# Tuning a minibinder against a mannose-6-phosphate isomerase domain protein

The target is a protein containing a mannose-6-phosphate isomerase type II C-terminal domain. The binding site lies along its beta strands and adjoining loops, and the binder is a helical protein of 87 residues.

Target sequence: MLIPDAWRKTPKHRSPWGYYQILTDMPDHRIRRIVVYPGQSLSYQRHFHRSEHWYVIQGYAAVIKNGIGYALSQGKAIDLPVECWHRISNQGKENLVFIEIQTGDNFSDNDIERAEDDYGRV

Starting binder: MSEEDREKFERVVAALGAFLRFRREEMGASLAELSRAALNFVENNPDEIPEGYRDFFEYVVKNIEKFKTPEDLRRAAERYLEEKARQ

Here is the predicted structure of the unmutated complex.
Amino acid sequence: MLIPDAWRKTPKHRSPWGYYQILTDMPDHRIRRIVVYPGQSLSYQRHFHRSEHWYVIQGYAAVIKNGIGYALSQGKAIDLPVECWHRISNQGKENLVFIEIQTGDNFSDNDIERAEDDYGRV
Amino acid sequence: MSEEDREKFERVVAALGAFLRFRREEMGASLAELSRAALNFVENNPDEIPEGYRDFFEYVVKNIEKFKTPEDLRRAAERYLEEKARQ
Repeated sequence: MLIPDAWRKTPKHRSPWGYYQILTDMPDHRIRRIVVYPGQSLSYQRHFHRSEHWYVIQGYAAVIKNGIGYALSQGKAIDLPVECWHRISNQGKENLVFIEIQTGDNFSDNDIERAEDDYGRV
Repeated sequence: MSEEDREKFERVVAALGAFLRFRREEMGASLAELSRAALNFVENNPDEIPEGYRDFFEYVVKNIEKFKTPEDLRRAAERYLEEKARQ
């Protein structure tokens, strides 16, 4: 059984909703592969120093962007500008897998503002 | 009736349910605001709604008070699919 070395060695950052892997981390961009388990969602949040682009690899995404709902099938994408409120959730029965491209100059957790009532609460 | 279209329909219904739940629970939307949000969802996601299934979403918009949870929508979608299969 052969597992590609790069894929096997990429650390998973785990949470109850799923996990992510950092594929690229540079001063001006960061790229993540994000997996959201069935029925799970990330928090409704925004950033002041980065924008994001989400591209769906597998599954179906329910996205809220500035209070507006979007459905993204495989191969669809959405742009999330700086200060845009956004959330992604998986309403399906399989894993949701998407690529997140962050651009800007601050990708740390201190650039995250979450909505007052954390939607990610179960 | 294509299996691909049925699956696509079921998934977009689930996404609508999650969106309306968000508007109701997180934003305190009124029934009028929920009806408008449902209509806007349909308009914002044209590629995700299979041809011939739009009348279901028109029904949801006009009867928004009947859909208090994502499960209400899912059950209505199942009945819709059963009725559609008889045609």

All structures and effects on binding here come from computer prediction, not laboratory measurement. Each trial makes substitutions in the parent, the best binder so far.

## Trial 1: R23I/E26P/F41Y/D47E

In helix 1, R23 hydrogen-bonds to the target's G67 backbone and E26 sits near its like-charged D117. F41, in helix 2, touches target G69, and loop residue D47 forms a salt bridge with target K76. Which binds more strongly, variant or parent?

Prediction: The parent, by far. The variant has no reliable placement. Proline may disrupt helix 1, but no substitution is tested alone.

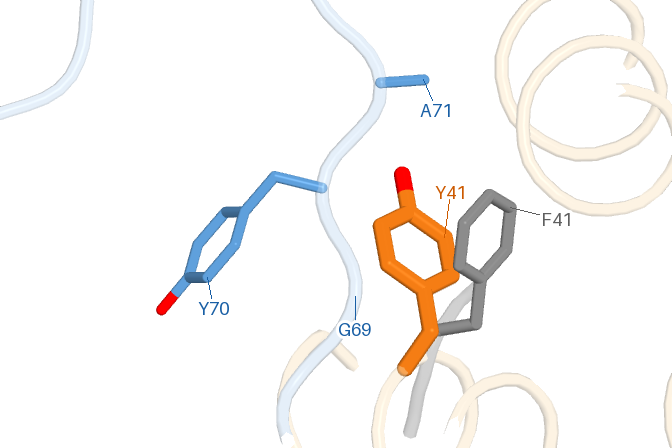
F41Y beside target G69, Y70 and A71, with the old side chain gray, the new one orange and target residues blue. The close-ups each come from a single predicted structure, whose polar contacts are dashed; the text counts only contacts that most of the models share.

## Trial 2: A18V

A18, in helix 1, rests against target Q91. Is binding lower or higher with valine?

Prediction: Higher. V18 also reaches target A62, probably filling space that alanine leaves empty. Binder E7 now meets target Y60, while R11 touches target G92 and hydrogen-bonds to the Q91 backbone. This variant becomes the parent.

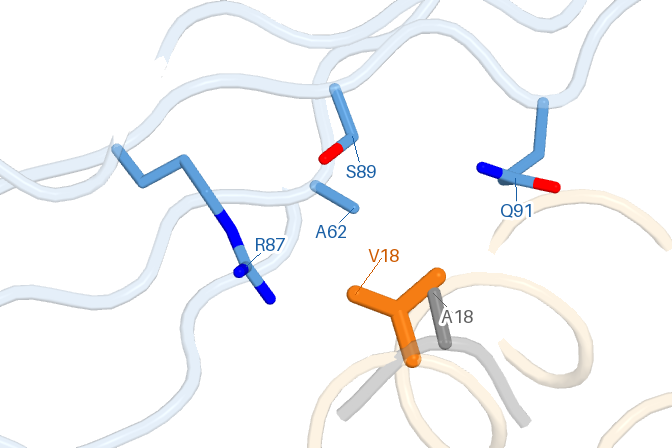
A18V with target A62, R87, S89 and Q91.

## Trial 3: A14G

A14, one helical turn earlier, also touches target Q91. Gain, loss or wash?

Prediction: Loss. Glycine only grazes Q91, and the new E7 and R11 contacts disappear. Removing the methyl group likely costs both packing and helix stability.

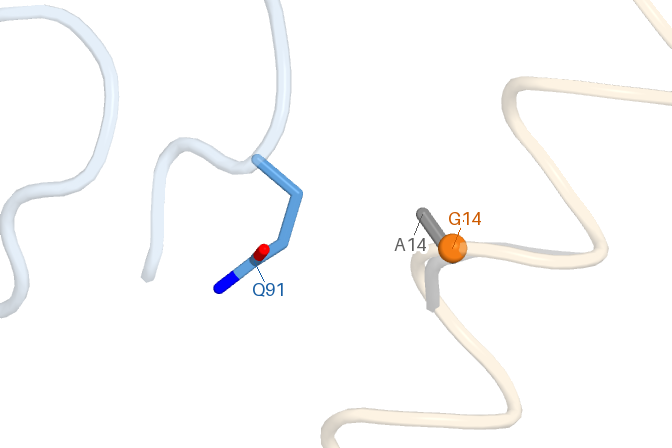
A14G with target Q91.

## Trial 4: E7Q/N45A

E7, early in helix 1, lies against target Y60. Loop residue N45 touches target Y70 and hydrogen-bonds to the backbone of G69 and A71. How does the variant rank against the parent?

Prediction: Far below it, with no dependable bound position. Alanine lacks the amide that can pair with exposed strand backbone, a plausible cause, though E7Q may contribute.

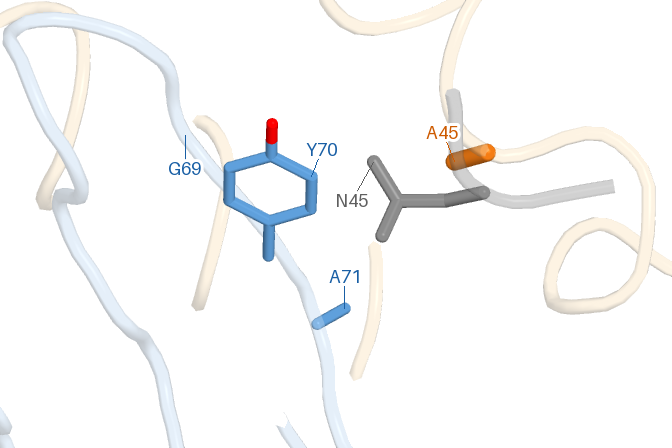
N45A with target G69, Y70 and A71.

## Trial 5: V18S/R23M

V18 touches target A62 and Q91, and R23 bonds to the target's G67 backbone. Does binding fall or rise?

Prediction: It falls sharply. S18 hydrogen-bonds to Q91 but leaves A62, and M23 hardly reaches G67. The E7 and R11 contacts also go. The new bond apparently cannot repay these losses.

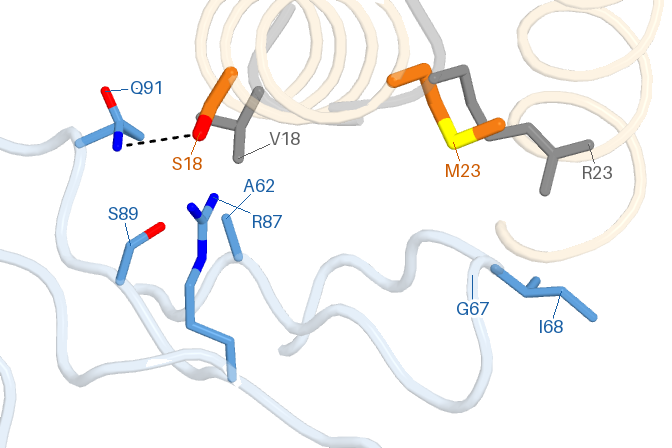
V18S/R23M with target A62, G67, Q91 and neighbors.

## Trial 6: F22Y

F22, in helix 1, nestles against target Y44, I64 and G67. Is an added hydroxyl a gain, loss or wash?

Prediction: A loss. Y22 keeps those contacts and hydrogen-bonds to Y44, while binder F41 loses touch with target Y70. The contacts do not clearly explain the drop.

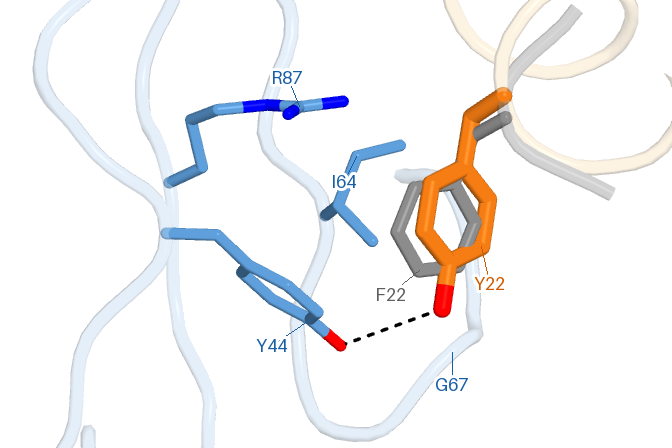
F22Y with target Y44, I64, G67 and R87.

## Trial 7: F19Y

F19, in helix 1, covers target I64, I68 and G69. Which ring gives stronger binding?

Prediction: The parent's phenylalanine. Tyrosine touches the same residues, but the E7 and R11 contacts vanish, perhaps because the helix shifts.

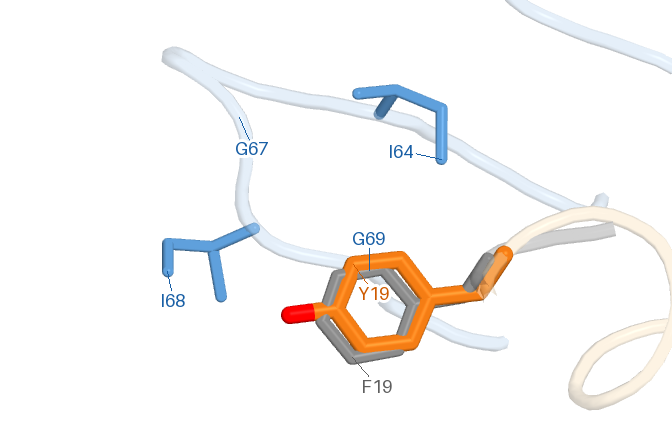
F19Y with target I64, G67, I68 and G69.

## Trial 8: V18A/S30D

V18 contacts target A62 and Q91, while loop residue S30 has no lasting target contact. Is binding lower or higher afterward?

Prediction: Lower. D30 stays clear of the target, A18 loses A62, and the E7 and R11 contacts go. This mirrors trial 2, pointing to position 18 as the likely cause.

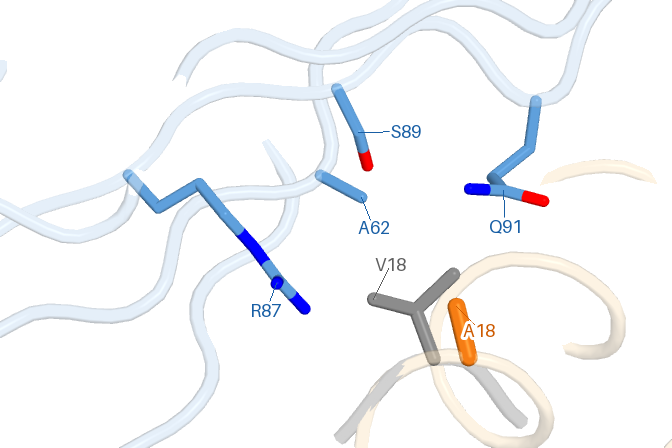
V18A with target A62, R87, S89 and Q91.

## Trial 9: R23N/N44D/D47S/E48F

R23 bonds to target G67, helix 2's N44 touches target Y70, and D47 pairs with target K76. Loop residue E48 lies against target A71 and L72 and hydrogen-bonds to S73. Gain, loss or wash?

Prediction: A large loss. N23 and S47 disengage, D44 only brushes the target, and F48 keeps contact without hydrogen bonds. Losing several polar links together probably explains it.

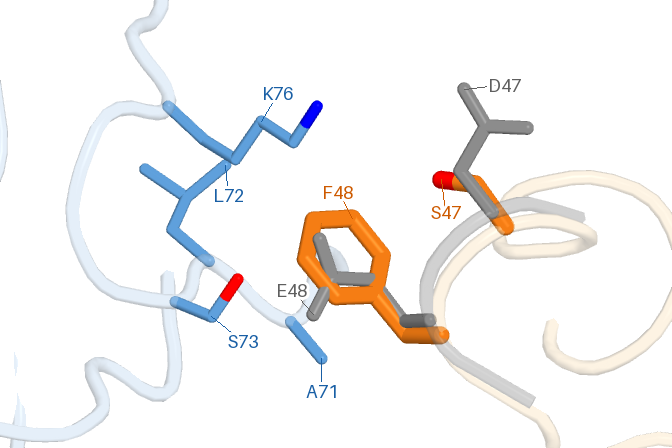
E48F/D47S with target A71, L72, S73 and K76.

## Trial 10: N45W

N45 bonds to the target backbone at G69 and A71, beside Y70. Does tryptophan or asparagine bind more strongly?

Prediction: Asparagine, by a wide margin. The variant cannot be placed with confidence. This lone substitution suggests that a bulky ring cannot replace a compact amide's backbone bonds.

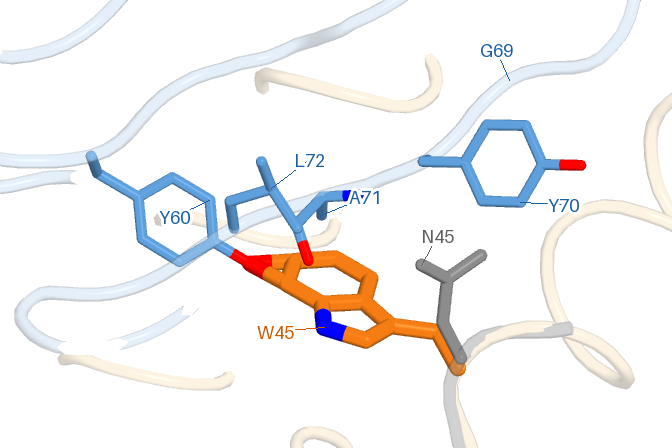
N45W with target G69, Y70, A71 and neighbors.

## Trial 11: E7P/M27A

E7 touches target Y60, while M27, further along helix 1, makes no stable target contact. Does binding go down or up?

Prediction: Down. Neither new residue engages the target. Binder R11 loses target Q91 and G92, and binder A15 loses target A71. Proline may unsettle the start of the helix, though M27A could also matter.

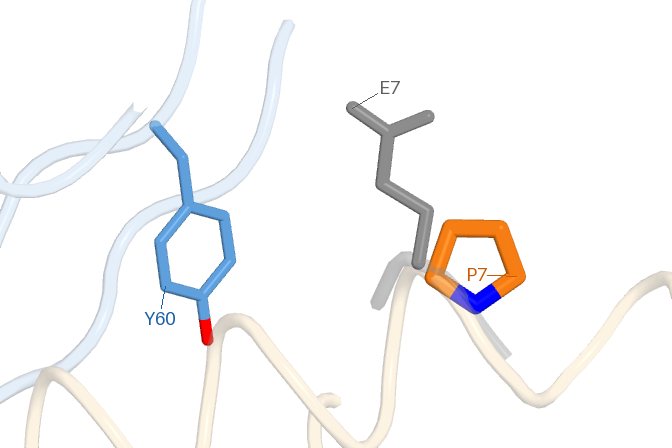
E7P with target Y60.

## Trial 12: V18L/N45S

V18 meets target A62 and Q91, and N45 bonds to the target's G69 and A71 backbone. Gain, loss or wash?

Prediction: Loss. L18 leaves A62 and only skims target R87, S89 and Q91. S45 retains the bond to A71 but not G69. Leucine's shape, serine's shorter reach or both may be responsible.

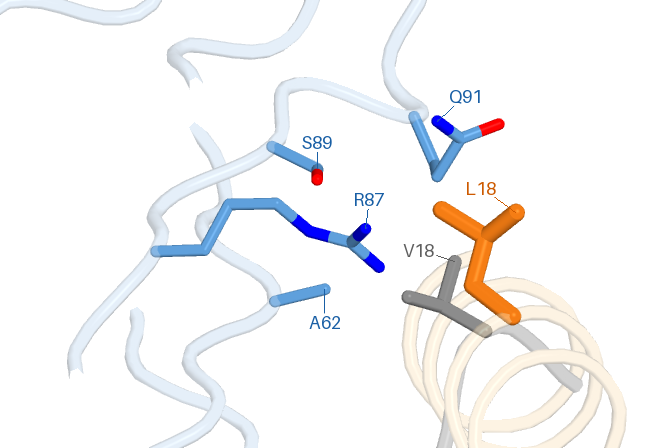
V18L with target A62, R87, S89 and Q91.

## Trial 13: E7D/E48D

E7 touches target Y60, and E48 lies along target A71 and L72, bonding to S73. Which binds more strongly, the glutamate or aspartate version?

Prediction: The parent's glutamates, by far. D7 leaves Y60, D48 loses its hydrogen bonds, and binder D47 parts from target K76. Charge is unchanged, so reach probably matters.

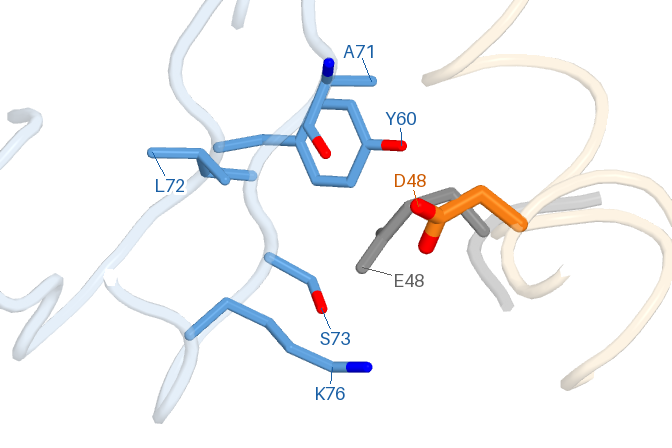
E48D with target A71, L72, S73 and K76.

## Trial 14: R11N/V18F/F19Y/P70K

R11 contacts target Y60, Q91 and G92. V18 touches target A62 and Q91, and F19 covers target I64, I68 and G69. Binder P70, in helix 4, makes no persistent target contact. Is binding lower or higher?

Prediction: Higher. F18 spreads across A62, I64, R87, S89 and Q91, and binder K70 hydrogen-bonds to Q91. N11 keeps only Y60, and Y19 keeps its neighbors. Broader packing at 18 and the new bond are plausible contributors, but neither is isolated. All four substitutions carry forward, including F19Y, which lost alone.

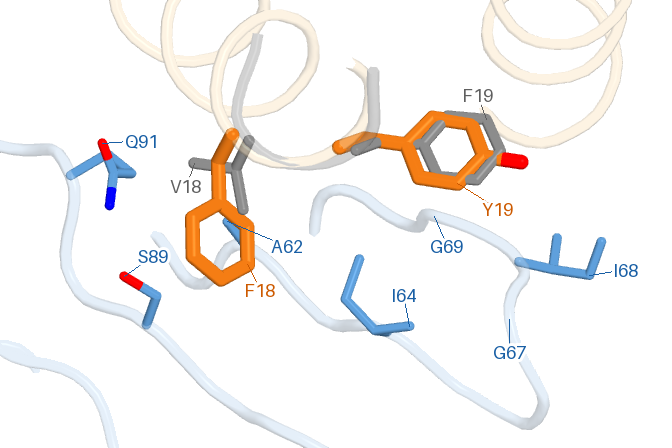
V18F/F19Y with target A62, I64, G69, Q91 and neighbors.

## Trial 15: F18V/Y19D/F22D/E26M

F18, Y19 and F22 surround target I64, covering the surface from Y44 to Q91. E26 has no regular target partner in this parent. Gain, loss or wash?

Prediction: A heavy loss. V18 retains only I64 and Q91, and D19 only G69. D22 forms a salt bridge with target R87 and M26 touches target Y119, but these apparently cannot replace the aromatic packing.

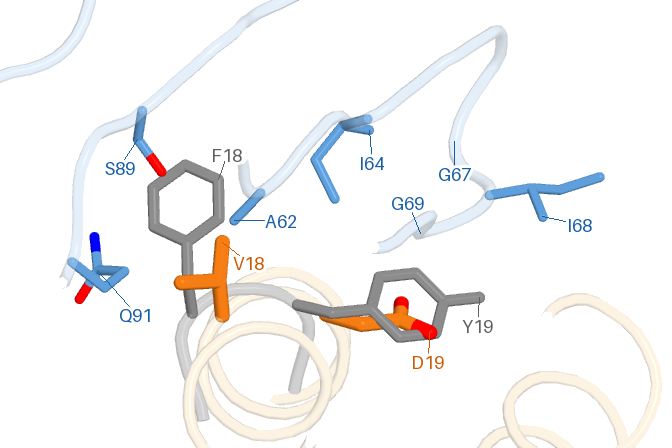
F18V/Y19D with target A62, I64, G69, Q91 and neighbors.

## Trial 16: F18N/R21T/F22H/N45F

F18 and F22 flank target I64, helix 1's R21 bonds to the target's V122 backbone, and N45 bonds to target G69 and A71. Which ranks higher, variant or parent?

Prediction: The parent, by a long way. H22 preserves its contacts, but N18 keeps only A62 and Q91, and T21 disengages. F45 loses the backbone bonds, and nearby D47 and E48 lose contacts too. Both helix and loop probably suffer.

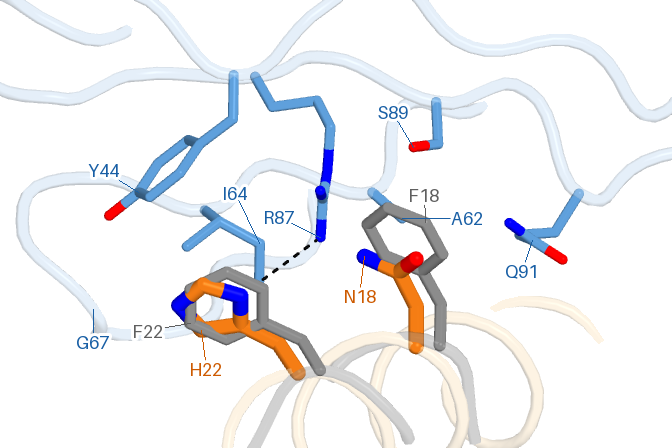
F18N/F22H with target Y44, A62, I64, Q91 and neighbors.

## Trial 17: F22Y/A37Y

F22 rests against target Y44, I64 and G67, while A37, in helix 2, has no sustained target contact. Is binding lower or higher with two tyrosines?

Prediction: Higher, and both are kept. Y22 hydrogen-bonds to Y44, while Y37 stays off the target. Binder Y19 and R23 settle against G67, with Y19 leaving I64. F22Y lost in trial 6, so its effect may depend on Y37 or the substitutions from trial 14.

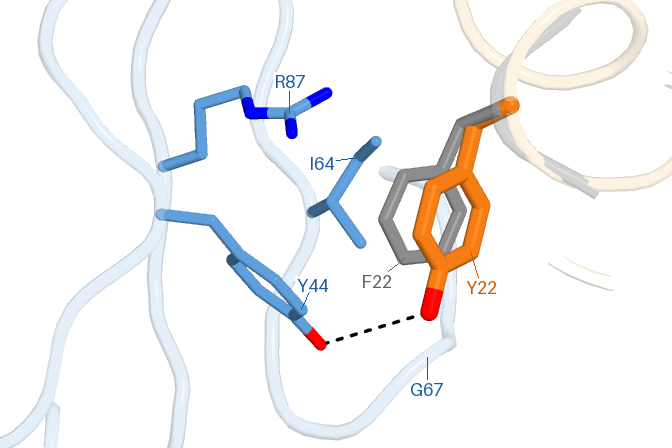
F22Y with target Y44, I64, G67 and R87.

## The final design

The best design, from trial 17, carries R11N/A18F/F19Y/F22Y/A37Y/P70K. It is predicted to bind far better than the start, with a confidently modelled interface.

Final binder: MSEEDREKFENVVAALGFYLRYRREEMGASLAELSRYALNFVENNPDEIPEGYRDFFEYVVKNIEKFKTKEDLRRAAERYLEEKARQ

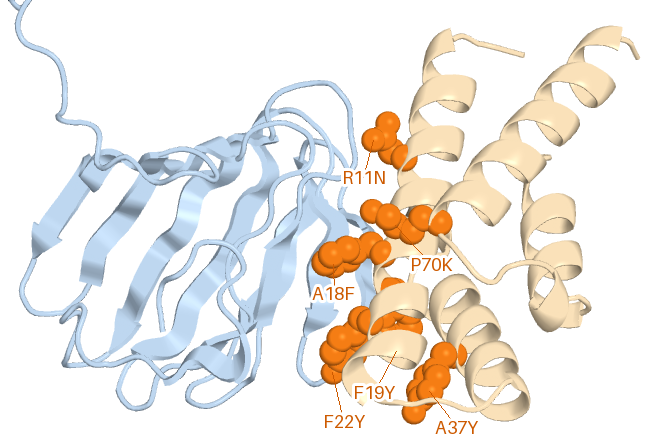
The final complex, with the target pale blue, the binder pale orange and side chains that differ from the start as orange spheres.

## What this target wants

The predictions favor aromatic residues at binder positions 18, 19 and 22, covering the target around A62, I64 and G67 to G69. At 18, valine beats alanine, and phenylalanine makes the broadest contact. Tyrosines at 19 and 22 succeed only alongside other substitutions.

They also favor polar side chains with the right reach: N45 for the target's G69 and A71 backbone, R23 for G67, D47 for K76 and E48 for S73. Binder E7 against target Y60 and K70 beside target Q91 support the edge, though neither is tested alone.

The predictions argue against glycine at 14 and tryptophan at 45. Combined substitutions also caution against proline in helix 1, shortened glutamates at 7 and 48, and small polar residues in the aromatic cluster. An extra hydrogen bond or salt bridge does not by itself ensure stronger predicted binding.